# Reshaping a nanobody against a DUF982 protein

The target is a DUF982 domain-containing protein from Hyphomicrobiales bacteria, and the sequence used here may be a single domain of it.

Target sequence: MAEDHFEVVTIETDQPGRLANITNTRQAAERLTEKWPAAHKGALYRKAVKACVDHLRGKKDAGAVRKAFIGAAREADIFVREGRHFG

The binder is a nanobody of 121 residues, starting from this sequence: QVQLQESGGGLVQAGGSLRLSCTYSGQIDDNTVFGWFRQAPGKERETVATIDTDDGHTQYADAVKGRFTISRDNAKDTVYLEMNSLKPEDTAVYYCASFGRIEGGELNMNWGQGTQVTVSS

Here is the predicted structure of the unmutated complex.
């Protein structure tokens, strides 16, 4: 199901000291479209975009989106943590 | 860019039916997915249903399975959400959205302005 939640991924935002917690494909898609660091849209960014669209099409599961999104966040140097045990 | 316009919202009694329409324009391809989303007051926007433009595959939120049907009419450039057996919990602003990829691999995400559905008990 396209609304399947995944274990939280935390990223930095464009506002210093502000973090975003991402738990589903809609939230990931919004981050990838809005306020993603423009200079950091590389190969892993493109894979994350494809994973989001594929999940909404019913072709991938939420875990695939989470994995691809973490990769994109690391590529963009905005990854903070996975899971909620840290905060 | 894809432009989206919803219509068909309104006030309906519990147990009733509505059909929402979303007319779209602009470039779409067989890698585009359309969806209906909804947002109730004080809640996050949630996925209601999606339809793939390539093979027509549909997905539904558990809360609406068996009651709602998403469909697409290519000749009319329209996506529908047929809502039956409506409940007060279905009260929300309903949004049509499209998701695709543009040249360069960026996400092409577009939202309509929304249409209000109010289900009275």
């Amino acid at each position: 199901m396209a609304e399947d939640h995944f274990e939280v991924v935390t990223i930095e935002t464009d506002q210093p000291g502000r973090l975003a917690n991402i738990t589903n494909t809609r939230q990931a898609a919004e981050r990838l479209t809005e306020k993603w660091p423009a200079a950091h849209k590389g190969a892993l960014y493109r894979k994350a975009v494809k994973a989001c669209v594929d999940h909404l099409r019913g072709k991938k599961d939420a875990g695939a989106v989470r994995k691809a999104f973490i990769g994109a966040a690391r590529e963009a140097d905005i990854f903070v943590r996975e899971g909620r045990h840290f905060g | 860019q894809v432009q989206l316009q919803e219509s068909g919202g309104g006030l309906v009694q519990a147990g009733g039916s509505l059909r929402l329409s979303c007319t779209y324009s602009g470039q779409i391809d067989d890698n585009t997915v359309f969806g209906w989303f909804r947002q109730a007051p004080g809640k996050e926007r949630e996925t209601v249903a999606t339809i793939d433009t390539d093979d027509g595959h549909t997905q539904y939120a558990d809360a609406v399975k068996g009651r709602f049907t998403i469909s697409r009419d290519n000749a009319k450039d329209t996506v529908y959400l047929e809502m039956n057996s409506l409940k007060p919990e279905d009260t929300a602003v309903y949004y049509c959205a499209s998701f695709g990829r543009i040249e360069g691999g960026e996400l092409n995400m577009n939202w309509g302005q929304g249409t209000q559905v109010t289900v009275s008990s």

The site is largely helical. It combines nonpolar target residues, including Ala29, Val49 and Leu56, with basic ones such as Arg26, Lys41, Arg57 and Lys59. The nanobody meets it with its three binding loops (CDR1, CDR2 and CDR3) and part of its framework.

All structures and outcomes here are computed predictions, and none comes from an experiment. Residues are numbered sequentially along each chain, without an antibody numbering scheme. Each variant is made from, and compared with, the parent: the best design so far.

## 1. G100L, R101Y, G105Y and L107F

Together, G100L, R101Y, G105Y and L107F are predicted to be severely damaging. In the parent's CDR3, Arg101 rests against target Val49 and Lys50, and Leu107 against target Ala29 and Val49, while both glycines only graze the surface. The variant cannot be placed reliably. Added bulk may distort the loop, but no single mutation can be blamed.

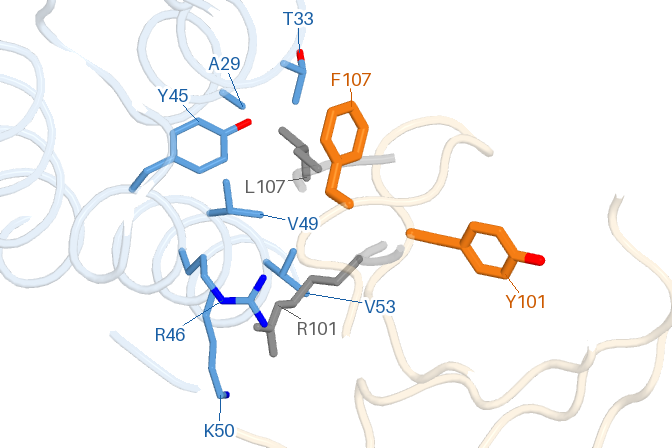
L107F and R101Y near target Ala29, Val49 and Lys50, with old side chains in gray, new ones in orange and target residues in blue. Here and below, any dashes link polar atoms that lie close in one sampled model; some don't hold up in repeat predictions, and the text doesn't count them.

## 2. L107I

L107I alone scores below the parent. Isoleucine meets target Ala29 and Val49 just as leucine does, so the contacts do not explain the drop. Branching closer to the backbone may fit this nonpolar patch less well.

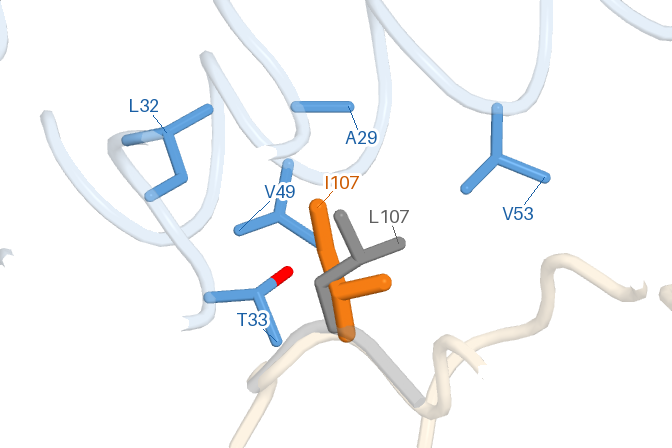
L107I among target Ala29, Leu32, Thr33, Val49 and Val53.

## 3. N31T and F99S

Pairing N31T with F99S puts the variant far below the parent. Before the change, Asn31 in CDR1 hydrogen-bonds to target Arg57, and Phe99 in CDR3 covers target Leu56. Afterward, no dependable binding arrangement emerges. A small, polar serine is probably a poor substitute for the ring, though the threonine may contribute too.

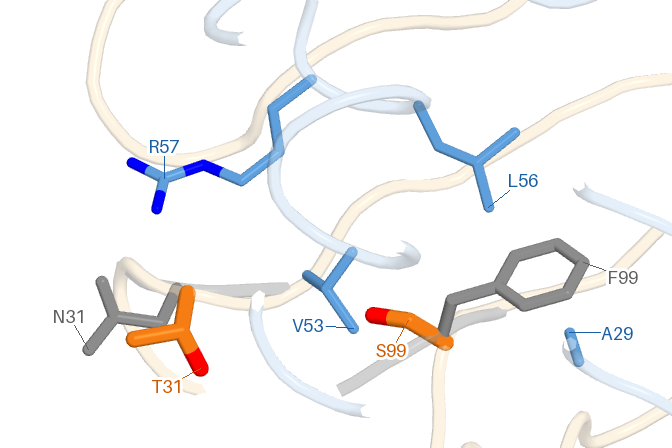
N31T and F99S, superimposed on the parent's pose, near target Leu56 and Arg57.

## 4. H57K and G105E

The combination of H57K and G105E is predicted to be damaging. Both positions nevertheless gain contact: Lys57 in CDR2 hydrogen-bonds to the backbone of target Gly58, and Glu105 lies against target Arg46, though without a salt bridge. Framework contacts also shift. The new interactions do not account for the loss, which may reflect the cost of replacing a flexible glycine.

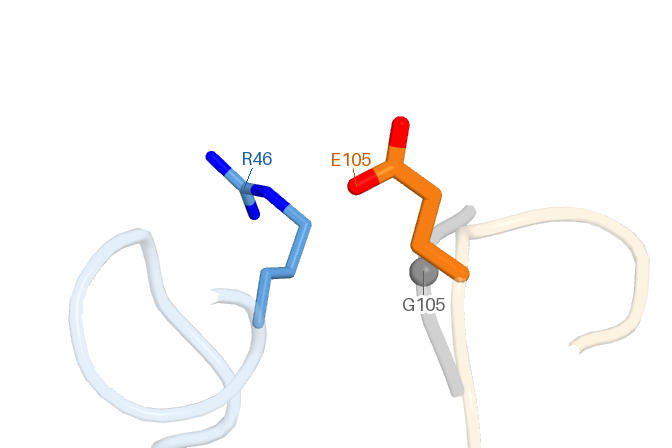
G105E beside target Arg46.

## 5. F99I

With F99I, the design scores below the parent. Isoleucine still touches target Leu56, which suggests that being hydrophobic is not enough here. The broader aromatic ring may cover the leucine better or help support CDR3.

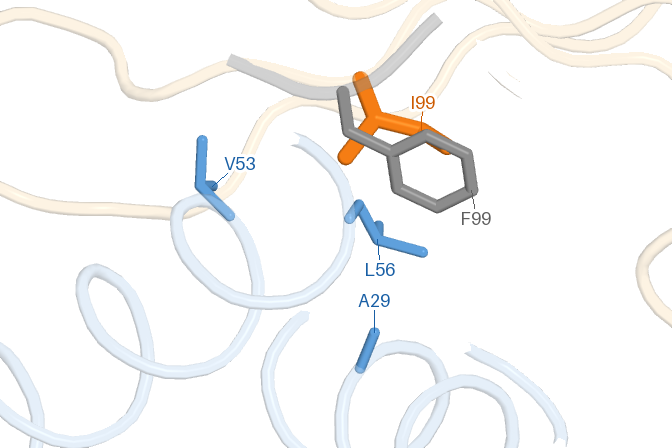
F99I near target Ala29, Val53 and Leu56.

## 6. T50V, D55L, L107I and M109A

The variant carrying T50V, D55L, L107I and M109A scores far below the parent. Its position on the target is uncertain, but the old contacts suggest several costs. Valine lacks the hydroxyl that Thr50 offers to the backbone of target Leu56, and leucine cannot reproduce Asp55's salt bridge to target Lys59. Alanine also lacks Met109's reach across target Ala29, Glu30 and Thr33.

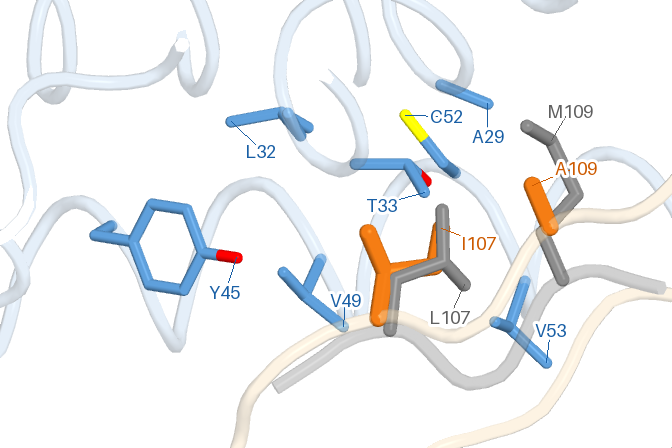
L107I and M109A near target Ala29, Thr33 and Val49.

## 7. Q59L and L107P

Q59L with L107P is predicted to be highly damaging. Gln59 in CDR2 hydrogen-bonds to the backbone of target His55 and Leu56. Leucine keeps the neighboring packing but has no amide to make those bonds. Pro107 leaves target Ala29 for Thr33 and Tyr45, and binder Asn31 loses its bond to target Arg57. Either mutation could be responsible.

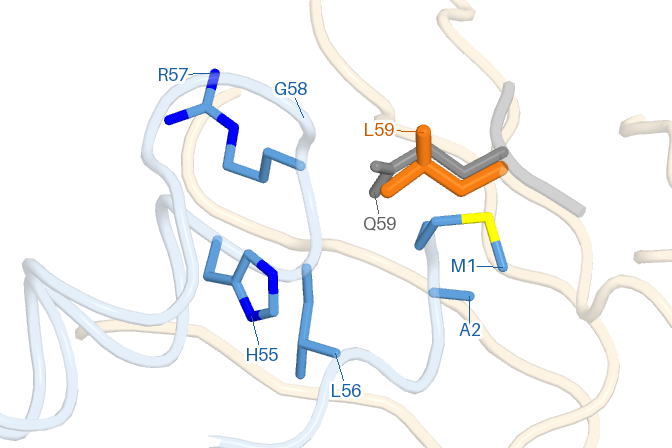
Q59L near target Ala2, His55, Leu56 and Gly58.

## 8. Q59V and L107I

Q59V and L107I together score far below the parent. Val59 retains only the contact with target Ala2, and binder Asp54 loses its salt bridge to target Arg57. Ile107 now spreads across target Leu32, Thr33, Val49 and Val53, but that packing apparently cannot make up for the missing polar bonds.

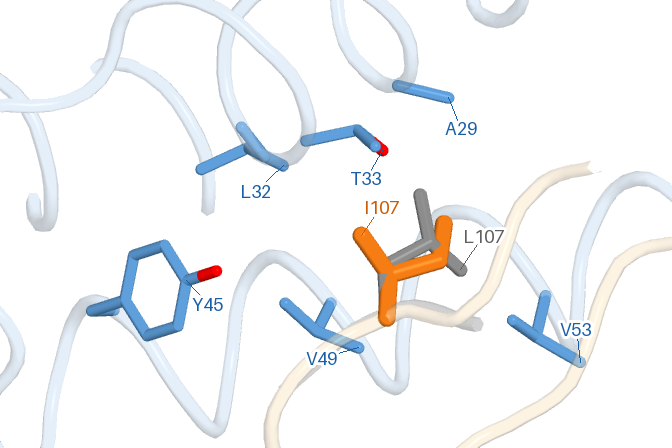
L107I with target Leu32, Thr33, Val49 and Val53.

## 9. D29G

D29G is predicted to be advantageous, and this variant becomes the parent. Neither residue at this CDR1 position keeps steady contact with the target. Elsewhere, binder Asn31 settles against target Arg57, and framework Trp111 against target Arg26. The benefit seems indirect, perhaps because glycine lets the loop relax.

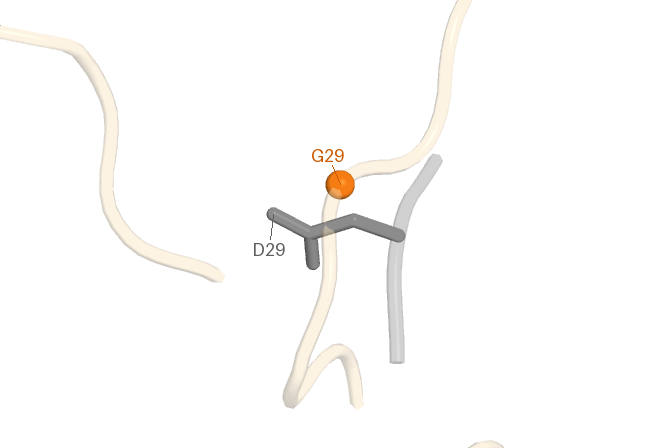
D29G, with no target residue close enough to be drawn.

## 10. M109K

M109K scores below the new parent. Lysine forms a salt bridge with target Glu34 and still touches Thr33, but it gives up methionine's packing against target Ala29 and Glu30. Binder Trp111 also parts from target Arg26. The charge pair appears to be worth less than the surface coverage it displaces.

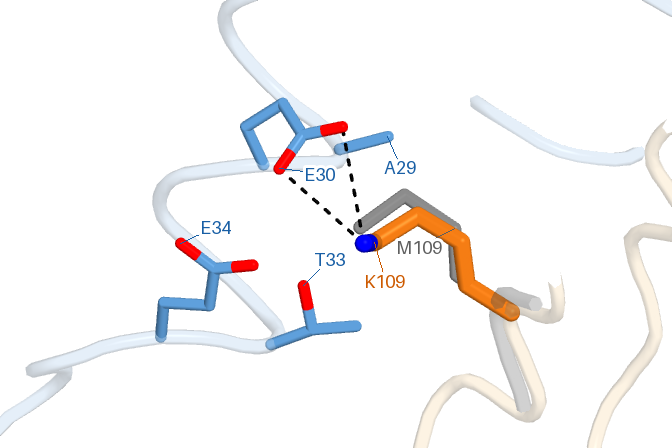
M109K beside target Ala29, Glu30, Thr33 and Glu34.

## 11. D52G, G100F, R101K and G104T

D52G, G100F, R101K and G104T jointly score above the parent, and all four are carried forward. The contacts offer no clear reason. Gly52 gives up a salt bridge to target Arg57, while Lys101 lies against target Val49 and Lys50 much as arginine does. Phe100 and Thr104 only brush target Val53 and Arg46, respectively. A change in CDR3 shape is one possible explanation.

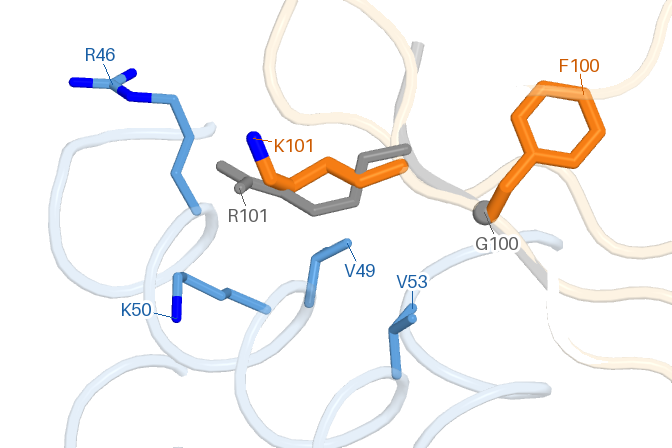
R101K and G100F near target Arg46, Val49, Lys50 and Val53.

## 12. V33D, D55E, F99N and K101R

The set V33D, D55E, F99N and K101R is predicted to be severely damaging, and it yields no trustworthy model of the complex. D55E and K101R preserve charge. The other two put polar groups where binder Val33 and Phe99 cover target Leu56, which makes them the likelier causes.

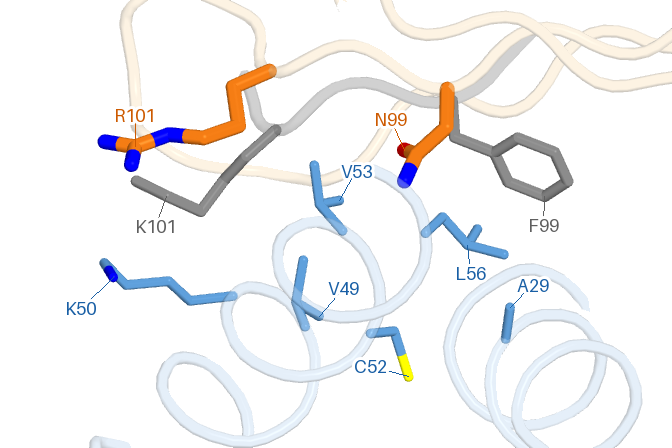
K101R and F99N, overlaid on the parent's pose, near target Val49, Lys50 and Leu56.

## 13. V33P and Q59P

Introducing V33P and Q59P leaves the design far below the parent. Pro33 no longer reaches target Leu56, and Pro59 cannot donate hydrogen bonds to the target backbone. Framework Phe37 and Glu44 also lose their interactions with target Arg26, suggesting that the disturbance spreads across the interface.

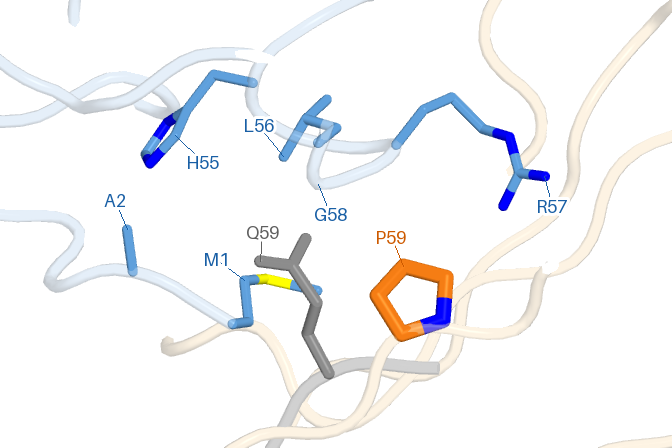
Q59P near target Met1, His55, Leu56, Arg57 and Gly58.

## 14. V33M

On its own, V33M is predicted to be highly damaging. Methionine keeps valine's contacts with target Leu56 and Arg57, and new backbone bonds appear elsewhere. However, binder Gln59 loses its bonds to target His55 and Leu56, and binder Asp55 its salt bridge to target Lys59. The longer side chain probably pushes CDR2 out of position.

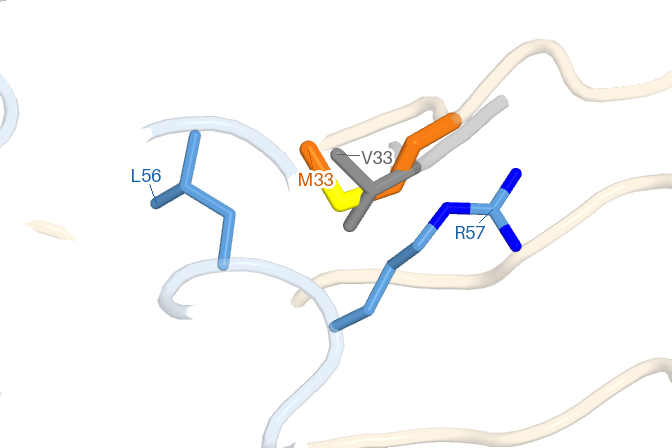
V33M against target Leu56 and Arg57.

## 15. T50M and L107I

T50M plus L107I scores far below the parent. Met50 touches target Leu56 but lacks threonine's hydrogen bond to its backbone, and binder Gln59 loses its bond to target His55. Ile107 keeps the same partners as leucine. Since L107I alone costs less in an earlier parent, T50M probably adds to the harm.

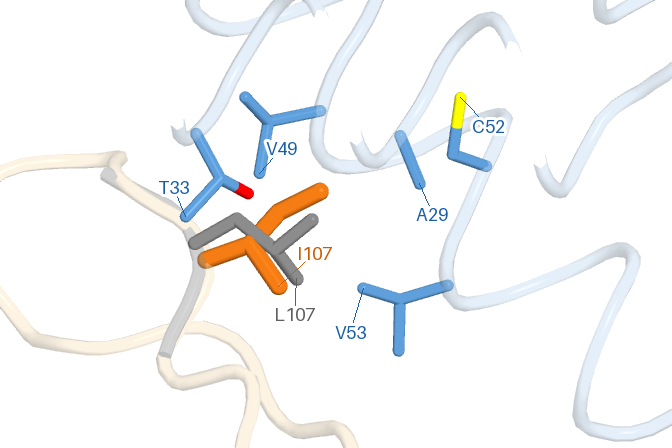
L107I near target Ala29, Thr33, Val49 and Val53.

## 16. N31L and L107F

Combining N31L with L107F is predicted to be strongly damaging. Leu31 still lies against target Arg57, and Phe107 reaches target Val53 as well as Ala29 and Val49. The contacts do not explain the result, though the ring may be too bulky for this patch.

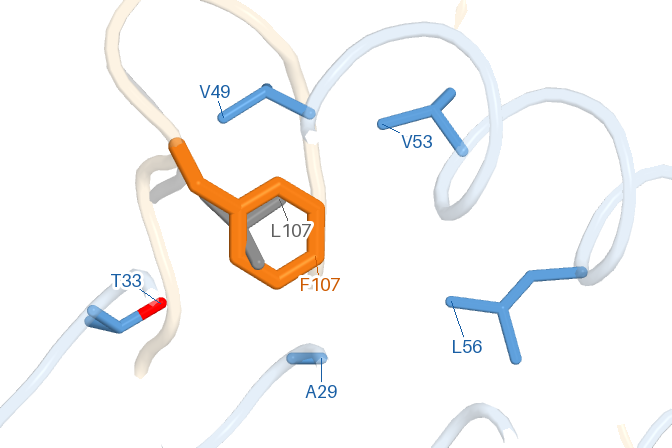
L107F among target Ala29, Val49, Val53 and Leu56.

## 17. G52D and K101Q

With G52D and K101Q, the variant scores above the parent and replaces it. The restored Asp52 forms salt bridges with target Arg57 and Lys59. Gln101 keeps the packing against target Val49 and Lys50 and adds a hydrogen bond to the backbone of target Arg46. Binder Asn31 also regains its bond to target Arg57. Both mutations make the binder more negative, which plausibly suits this basic surface, but their shares cannot be separated.

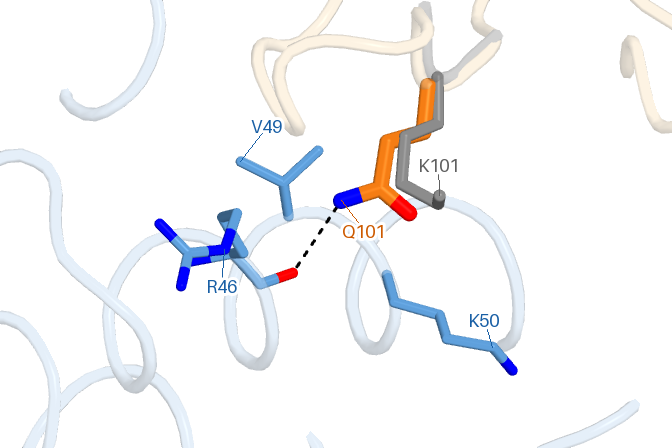
K101Q beside target Arg46, Val49 and Lys50.

## 18. Q59S and L107V

Q59S with L107V lands far below the parent. Serine is polar, but it seems too short to reach the backbone of target His55 and Leu56, and those bonds disappear. Val107 keeps target Val49 while trading Ala29 for Thr33. Both shortened side chains may contribute.

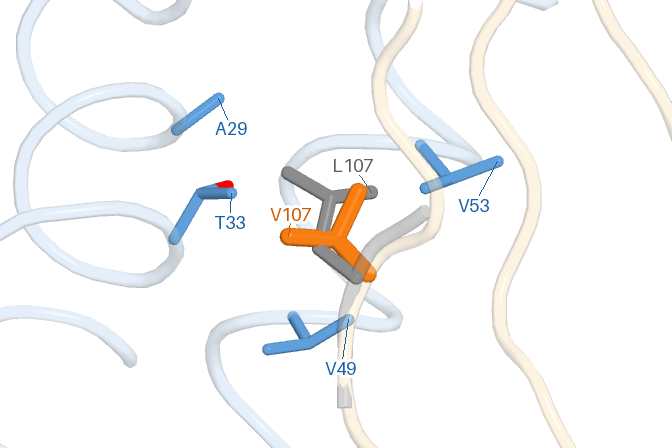
L107V near target Ala29, Thr33, Val49 and Val53.

## 19. N31D and H57K

N31D and H57K are predicted to be tolerated, scoring about level with the parent, which is retained. Asp31 stays against target Arg57 but loses the hydrogen bond, while Lys57 rests on target Gly58. This hints that G105E is the costlier mutation in variant 4, although opposing effects could be canceling here.

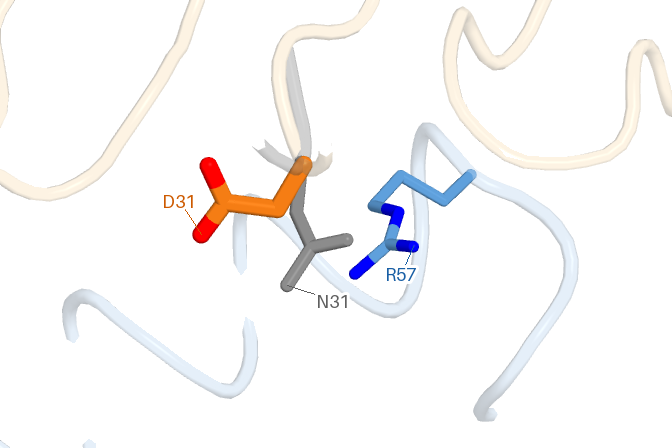
N31D beside target Arg57.

## The resulting design

The best design is variant 17, which scores far above the start and has a confidently predicted interface. It carries D29G, G100F, R101Q and G104T, with position 52 back to its original aspartate.

Final sequence: QVQLQESGGGLVQAGGSLRLSCTYSGQIGDNTVFGWFRQAPGKERETVATIDTDDGHTQYADAVKGRFTISRDNAKDTVYLEMNSLKPEDTAVYYCASFFQIETGELNMNWGQGTQVTVSS

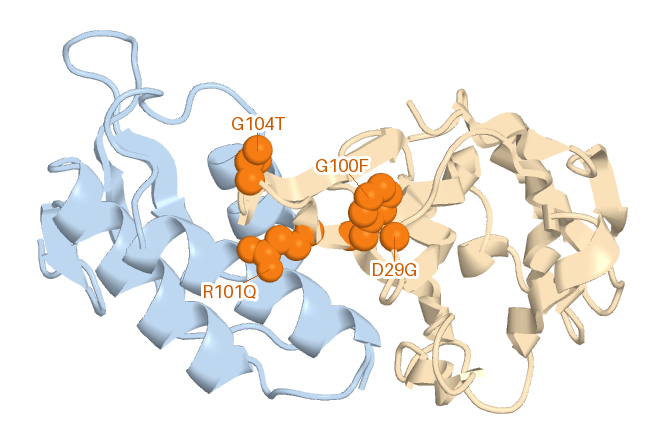
The final complex, with the target in pale blue, the binder in pale orange and side chains that differ from the start as orange spheres.

## What this target wants from a binder

The predictions favor a close fit around target Leu56. On the binder, that means compact Val33, aromatic Phe99, and polar Thr50 and Gln59 placed to hydrogen-bond with the target backbone. Along the neighboring helices, they favor Leu107 against target Ala29 and Val49, with the long, uncharged Met109 beside it.

Acidic binder residues meet the basic parts of the site: Asp52, Asp54 and Asp55 face target Arg57 and Lys59, Glu44 pairs with target Arg26, and Glu106 with target Lys41. None is tested alone, and one improved variant does without Asp52. The best model also has glycine at binder position 29 and a long, neutral glutamine at 101 that both packs and hydrogen-bonds.

The predictions disfavor lengthening binder position 33, removing the ring at 99, reshaping the leucine at 107 or putting lysine at 109. Every variant that replaces Thr50 or Gln59 also fares badly, though always alongside other mutations. An extra contact seldom appears to compensate for disturbing this core.